# Interface mutations in a nanobody designed against a bacterial MORN repeat variant

The target is a bacterial MORN repeat variant, possibly one domain of a larger protein. Its binding site spans several strands and their adjoining loops, where tyrosines and aliphatic side chains lie among charged residues.

Target sequence: MGKTCAEVPTPKSTPVKPTELIDGVTIKYHADGQSIWSRGRIIDGEPDGYWEWYRKDGTLKRSGHFNRGESVGEWITYDRDGQPYKRSQKANAAPDTLHKK

Starting nanobody (VHH) sequence: ELQLVESGGGLVQAGGSLTVSCAASGDISRILRIGWSRQAPGKERELVAEINIVGVTHYADTVKGRFTISRDNAKNTLYLQMNSLKPEDTAMYYCAAGRQYSSGRIRWHWGQGTQVTVSG

Backbone model:
Amino acid sequence: MGKTCAEVPTPKSTPVKPTELIDGVTIKYHADGQSIWSRGRIIDGEPDGYWEWYRKDGTLKRSGHFNRGESVGEWITYDRDGQPYKRSQKANAAPDTLHKK
Amino acid sequence: ELQLVESGGGLVQAGGSLTVSCAASGDISRILRIGWSRQAPGKERELVAEINIVGVTHYADTVKGRFTISRDNAKNTLYLQMNSLKPEDTAMYYCAAGRQYSSGRIRWHWGQGTQVTVSG
Repeated sequence: MGKTCAEVPTPKSTPVKPTELIDGVTIKYHADGQSIWSRGRIIDGEPDGYWEWYRKDGTLKRSGHFNRGESVGEWITYDRDGQPYKRSQKANAAPDTLHKK
Repeated sequence: ELQLVESGGGLVQAGGSLTVSCAASGDISRILRIGWSRQAPGKERELVAEINIVGVTHYADTVKGRFTISRDNAKNTLYLQMNSLKPEDTAMYYCAAGRQYSSGRIRWHWGQGTQVTVSG
């Protein structure tokens, strides 16, 4: 029985979340393909700008902003009725020289 | 069947203002989010402004501070007030909606668009 396992790089055994690109916004779905898991813009492989995350029941869980992968600005966690439950404020990145270069 | 019909586009000088409207009709009960996208000549369509499922508004960086999205639920109408218009805002503007169907899948709908042209 095969002891000389060729380590099979089997990406098929690790399912990824279904995704769509809609008007420049990446939509990631839960594994069942039915409800949004997260949505936001990706630039050069990193989240950028406004992002949202959702629970499997379709309710909004959290929102916030990134600047090229770095959390910035106000981050809000919501209860299942859509009411803000928790707020935090992240320090802004240096706004003009680091972002625009 | 969800129907989205835009109106209010036109020609405006740079620095001017314009309001475009989107009337929603038909099967509107499962719209989870609604907003505006635009497509400039030779470019891909991009999200401009959106109201999410909890009613919070968000804007593309290129329009933040100049554009305001609002909704009149009694009229099933979405608005985009565009101020301080620039020639780079010239585009076909589409009402866009994410509607959830009975399968649970969200499907995205666009109207036919209304042209906004900014000269100068």

All structures are predicted, and the binding outcomes are calculated from their interfaces rather than measured. Residues are numbered sequentially along each chain, not by an antibody scheme. Each mutant is built on and compared with the parent sequence, the best design up to that point.

## 1. H58R

H58R, in CDR2, is predicted to be strongly deleterious. The histidine rests against target Tyr50 and hydrogen-bonds to it, whereas the mutant cannot be placed reliably. Binder Arg33 already lies near target Arg39, so another arginine may crowd the area with positive charge.

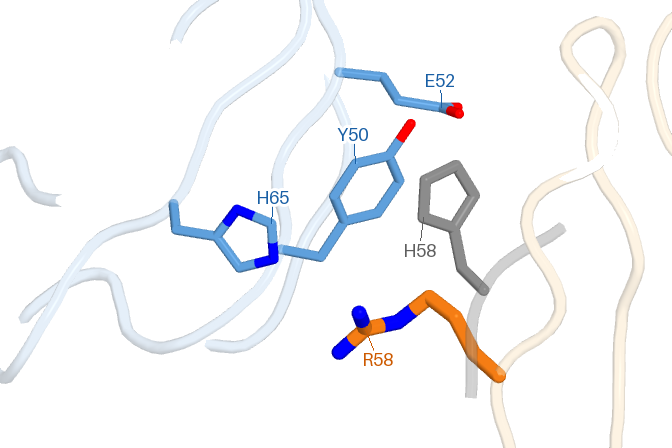
H58R is shown with the old side chain in gray, the new one in orange, and target Tyr50, Glu52 and His65 in blue. Dashes in these pictures mark polar contacts in a single prediction; the discussion ignores those that don't recur across predictions.

## 2. H58Y+S103D

Predicted affinity decreases sharply with H58Y+S103D. The pair replaces the histidine on target Tyr50 and acidifies a CDR3 position that grazes target Gln34. No dependable complex emerges, and the two effects cannot be separated here.

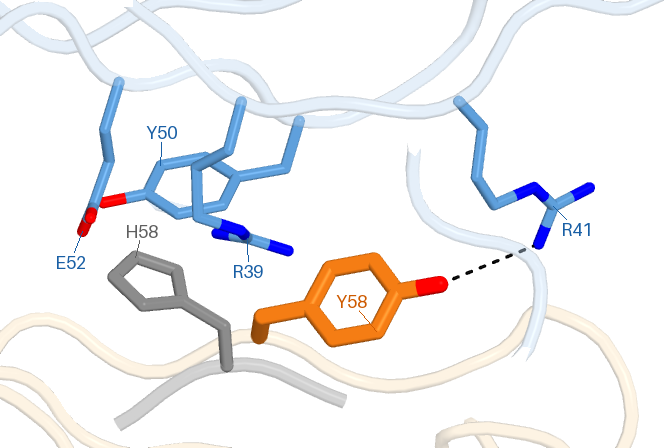
H58Y is shown with target Arg39, Arg41, Tyr50 and Glu52.

## 3. H58L

The calculation strongly favors H58L, and this mutant becomes the parent sequence. Leucine gives up the hydrogen bond to target Tyr50 but still lies against it, suggesting that nonpolar contact with the ring suffices. In CDR3, Ile106 gains contact with target Tyr29, while Arg105 loses its hydrogen bond to the backbone of target Gly33.

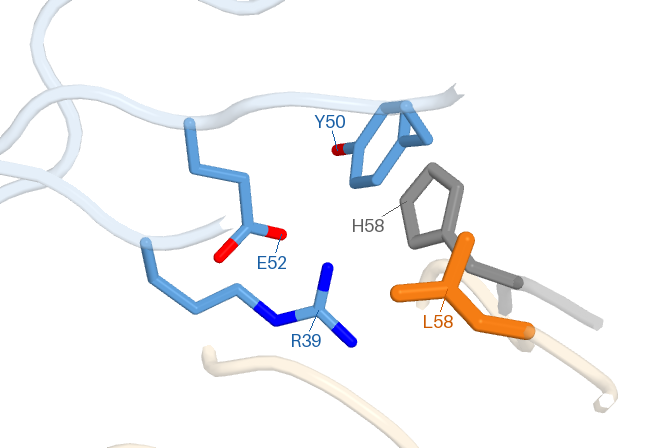
H58L appears beside target Arg39, Tyr50 and Glu52.

## 4. R33Y+Q100N

R33Y+Q100N is strongly disfavored by the calculation. In CDR1, tyrosine preserves the arginine's contact with target Arg39 and hydrogen bond to target Tyr54, but not its salt bridge to target Glu52. In CDR3, the shorter Asn100 loses the hydrogen bond to the backbone of target Lys56. Either loss could contribute.

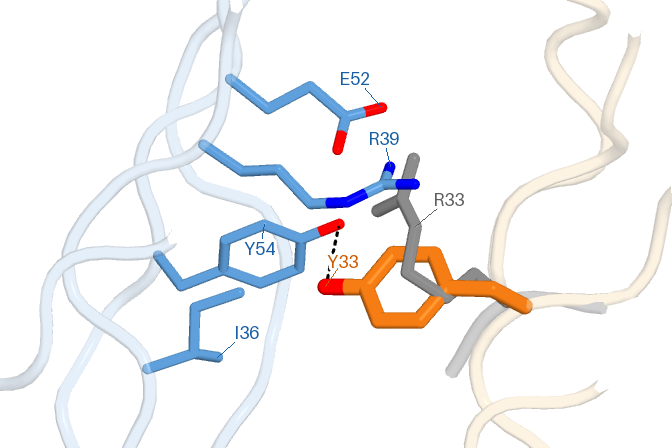
R33Y is drawn with target Ile36, Arg39, Glu52 and Tyr54.

## 5. S103D

On its own, S103D causes a large decrease in predicted affinity. Both side chains only brush target Gln34, but the nanobody shifts. Binder Ile106 loses its contact with target Tyr29 and its backbone hydrogen bond with Gln34, so the cost may be indirect.

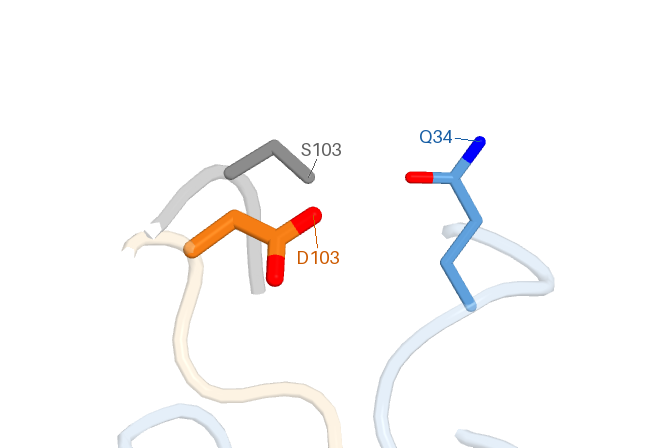
S103D is shown next to target Gln34.

## 6. V56L

V56L, in CDR2, is predicted to be highly deleterious. Valine makes marginal contact with target Tyr50, and leucine merely skims it and target Tyr78. Elsewhere, binder Ser37 loses packing against target Asp23, and binder Trp108 its hydrogen bond to target Tyr29. The local contacts do not explain so large an effect.

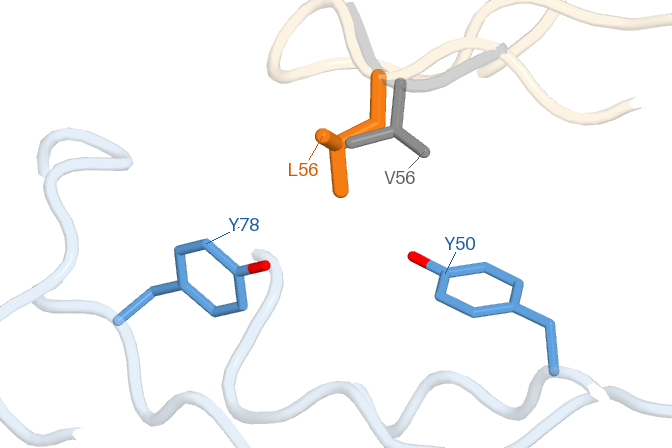
V56L appears with target Tyr50 and Tyr78.

## 7. R33E

With the charge reversal R33E, predicted affinity decreases steeply, and the binding geometry becomes uncertain. The parent arginine forms a salt bridge with target Glu52. Glutamate would probably repel that residue, outweighing any attraction to target Arg39.

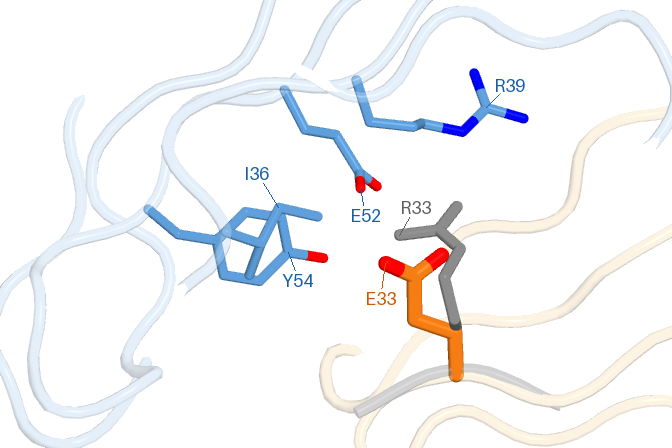
R33E is overlaid on the parent pose with target Ile36, Arg39, Glu52 and Tyr54.

## 8. R33G

The calculation heavily disfavors R33G and finds no convincing binding mode. Glycine has no side chain to reach target Arg39, Glu52 or Tyr54. Relieving the repulsion from Arg39 apparently cannot make up for the lost salt bridge, hydrogen bond and packing.

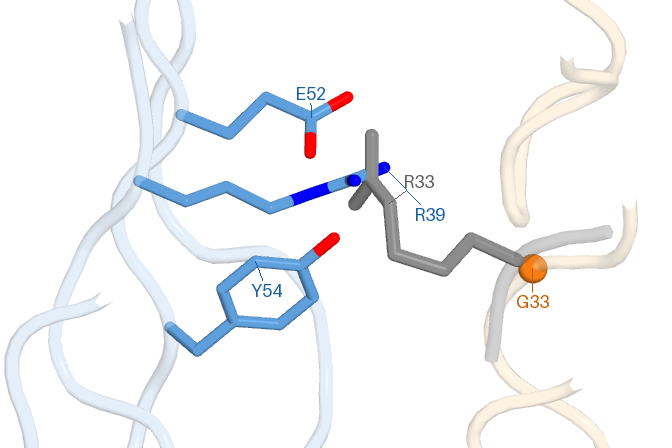
R33G is shown with target Arg39, Glu52 and Tyr54.

## 9. N52K+W108Y

N52K+W108Y is predicted to be severely deleterious. In the parent sequence, CDR2 Asn52 hydrogen-bonds to target Tyr50 and Glu52, while CDR3 Trp108 covers target Ile22 and Ile27 and hydrogen-bonds to target Tyr29. The mutant has no reliable placement. A long, charged lysine may fit the asparagine's site poorly, but neither mutation is tested alone.

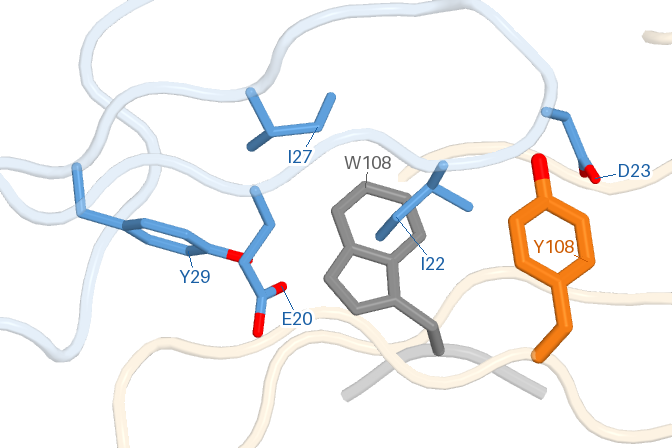
W108Y is drawn with target Glu20, Ile22, Asp23, Ile27 and Tyr29.

## 10. R33F+L58R

Predicted affinity increases with R33F+L58R, and both mutations enter the parent sequence. Phe33 lies against target Ile36 and Arg39, giving up the polar bonds to target Glu52 and Tyr54. Arg58 takes over the Glu52 salt bridge and retains contact with target Tyr50, although it too sits near Arg39. Binder Leu32 now meets Tyr54.

Since Arg58 is disfavored alongside Arg33 in mutant 1, the mutations seem to depend on each other. A plausible reading is that Glu52 needs a cationic partner, while nearby Arg39 makes a second one costly.

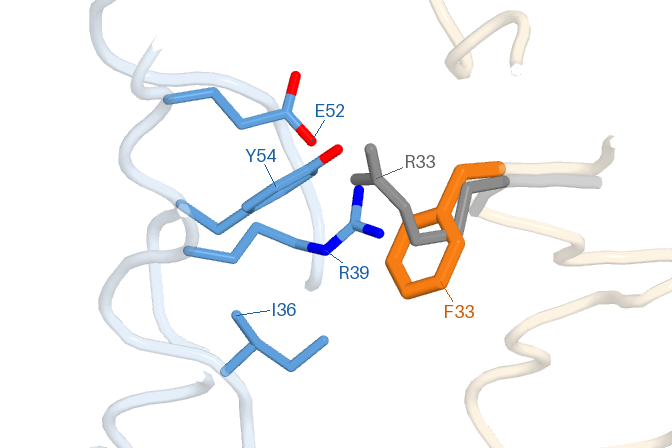
R33F appears with target Ile36, Arg39, Glu52 and Tyr54.

## 11. W108F

W108F is predicted to be beneficial and is carried into the parent sequence. Phenylalanine stays on target Ile22 and Ile27 but no longer reaches target Ile36, and framework Trp110 regains packing against target Asp23. The smaller ring may fit this hydrophobic patch while letting its neighbor settle.

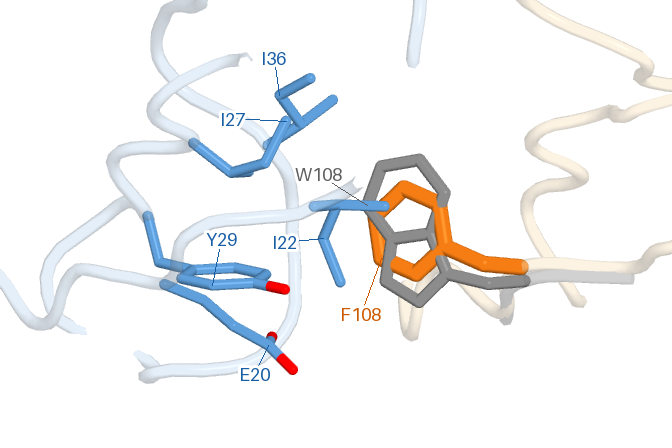
W108F is shown with target Glu20, Ile22, Ile27, Tyr29 and Ile36.

## 12. L32I

The calculation disfavors L32I, in CDR1. Both isomers contact target Tyr54 and Gly58, so the contacts offer no clear explanation. Branching closer to the backbone may suit the loop less well.

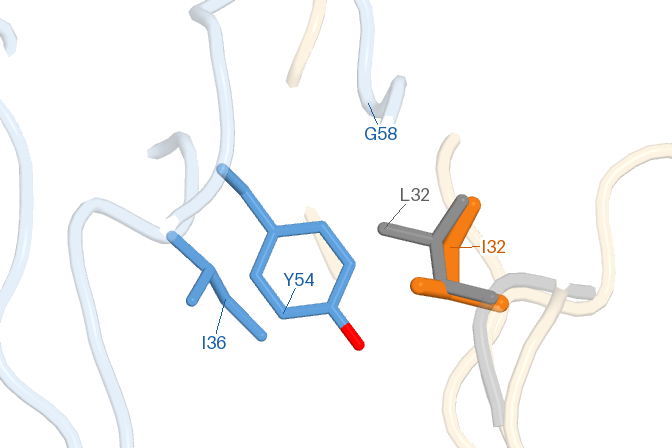
L32I is drawn with target Ile36, Tyr54 and Gly58.

## 13. V54Y+Q100V

For V54Y+Q100V, predicted affinity decreases. The new CDR2 tyrosine keeps valine's contacts with target Leu60 and Gly82 but loses target Tyr78. Binder Val100 touches target Gly58, yet its side chain cannot reproduce glutamine's hydrogen bonds to the target backbone at Lys56 and Gly58. Binder Asn52 also loses its hydrogen bond to target Tyr50.

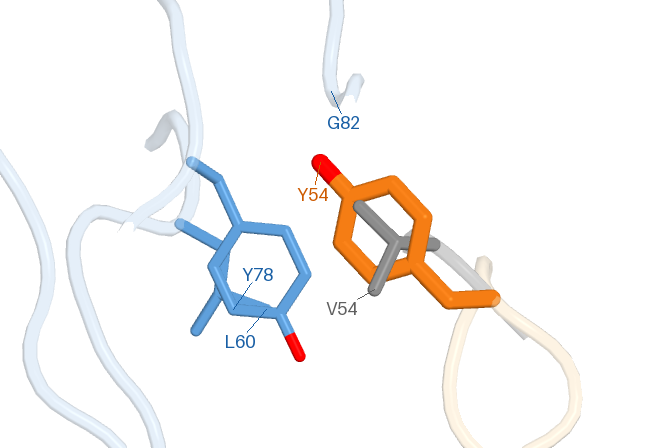
V54Y appears with target Leu60, Tyr78 and Gly82.

## 14. V54Y

V54Y alone is predicted to be deleterious. The contact with target Tyr78 again disappears, as does the bond between binder Asn52 and target Tyr50. These losses therefore do not require Q100V, and they suggest that tyrosine is too bulky here.

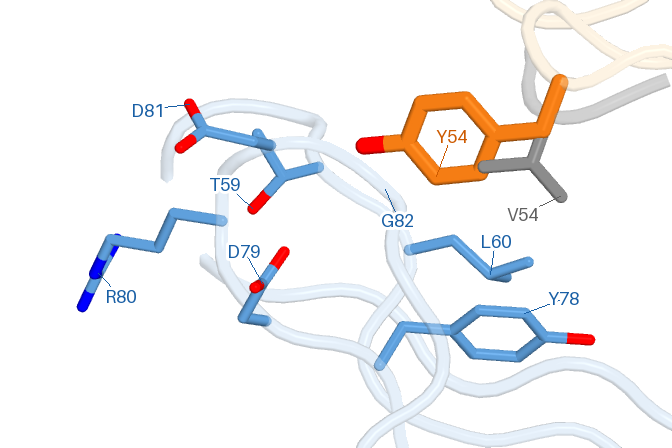
V54Y is shown with target Thr59, Leu60 and Tyr78 through Gly82.

## 15. F33D+Q100K

A large decrease in predicted affinity follows F33D+Q100K, with no well-defined complex. Aspartate removes the ring that meets target Ile36 and Arg39, and it may repel target Glu52. Lysine replaces the glutamine that bonds to the target backbone at Lys56 and Gly58. Either mutation could be responsible.

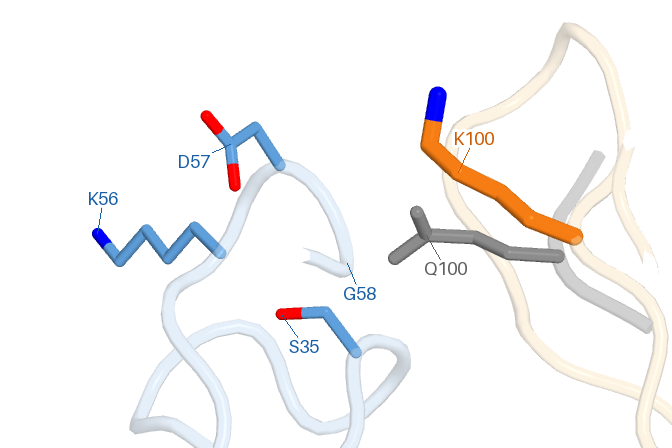
Q100K is overlaid on the parent pose with target Ser35, Lys56, Asp57 and Gly58.

## 16. Y59W

Y59W is predicted to be neutral, and the parent sequence is retained. Neither aromatic residue at this CDR2 position contacts the target consistently, which probably explains the tolerance.

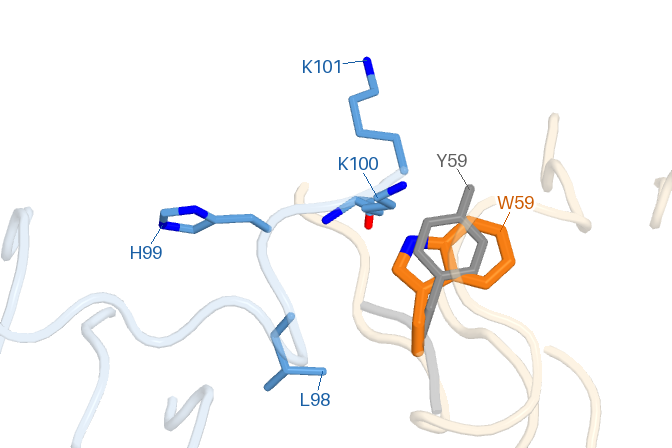
Y59W is drawn with target Leu98, His99, Lys100 and Lys101.

## Preferred design and interface requirements

Mutant 11 is the best design overall. It differs from the start by R33F+H58R+W108F and has much higher predicted affinity, with a confidently modelled interface.

Final nanobody sequence: ELQLVESGGGLVQAGGSLTVSCAASGDISRILFIGWSRQAPGKERELVAEINIVGVTRYADTVKGRFTISRDNAKNTLYLQMNSLKPEDTAMYYCAAGRQYSSGRIRFHWGQGTQVTVSG

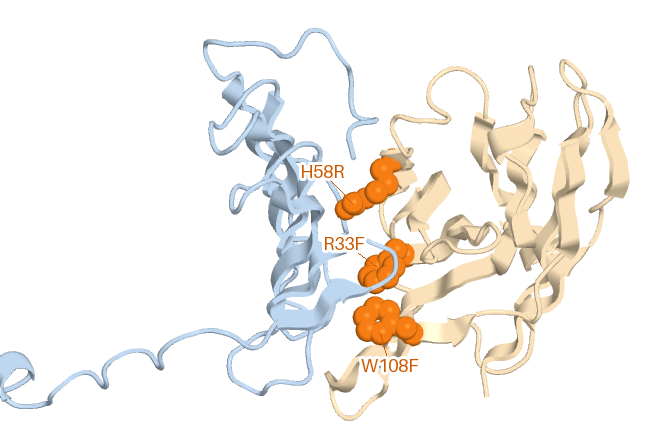
The final complex shows the target in pale blue and the nanobody in pale orange, with the side chains changed by R33F+H58R+W108F as orange spheres.

The predictions favor a single binder arginine paired with target Glu52, best supplied as Arg58 together with Phe33 against target Ile36 and Arg39. Around this center, binder Glu50 and Asp61 form salt bridges with target Arg39 and Arg41, respectively. Neutral amides supply hydrogen bonds, from binder Asn52 to target Tyr50 and Glu52, and from binder Gln100 to the target backbone at Lys56 and Gly58.

The favored hydrophobic side chains are specific in size and shape: Phe108 on target Ile22 and Ile27, Leu32 on target Tyr54, Val54 on target Leu60 and Tyr78, and Val56 on target Tyr50. Binder Ile106 covers target Tyr29 and Ile36, and framework Ser37, Arg45, Leu47 and Trp110 surround target Asp23, although no mutant tests these positions.

In the binder, the calculations argue against arginine at both 33 and 58, or at neither. They also disfavor acidic residues at 33 or 103, glycine at 33, isoleucine at 32, and the larger side chains tried at 54 and 56.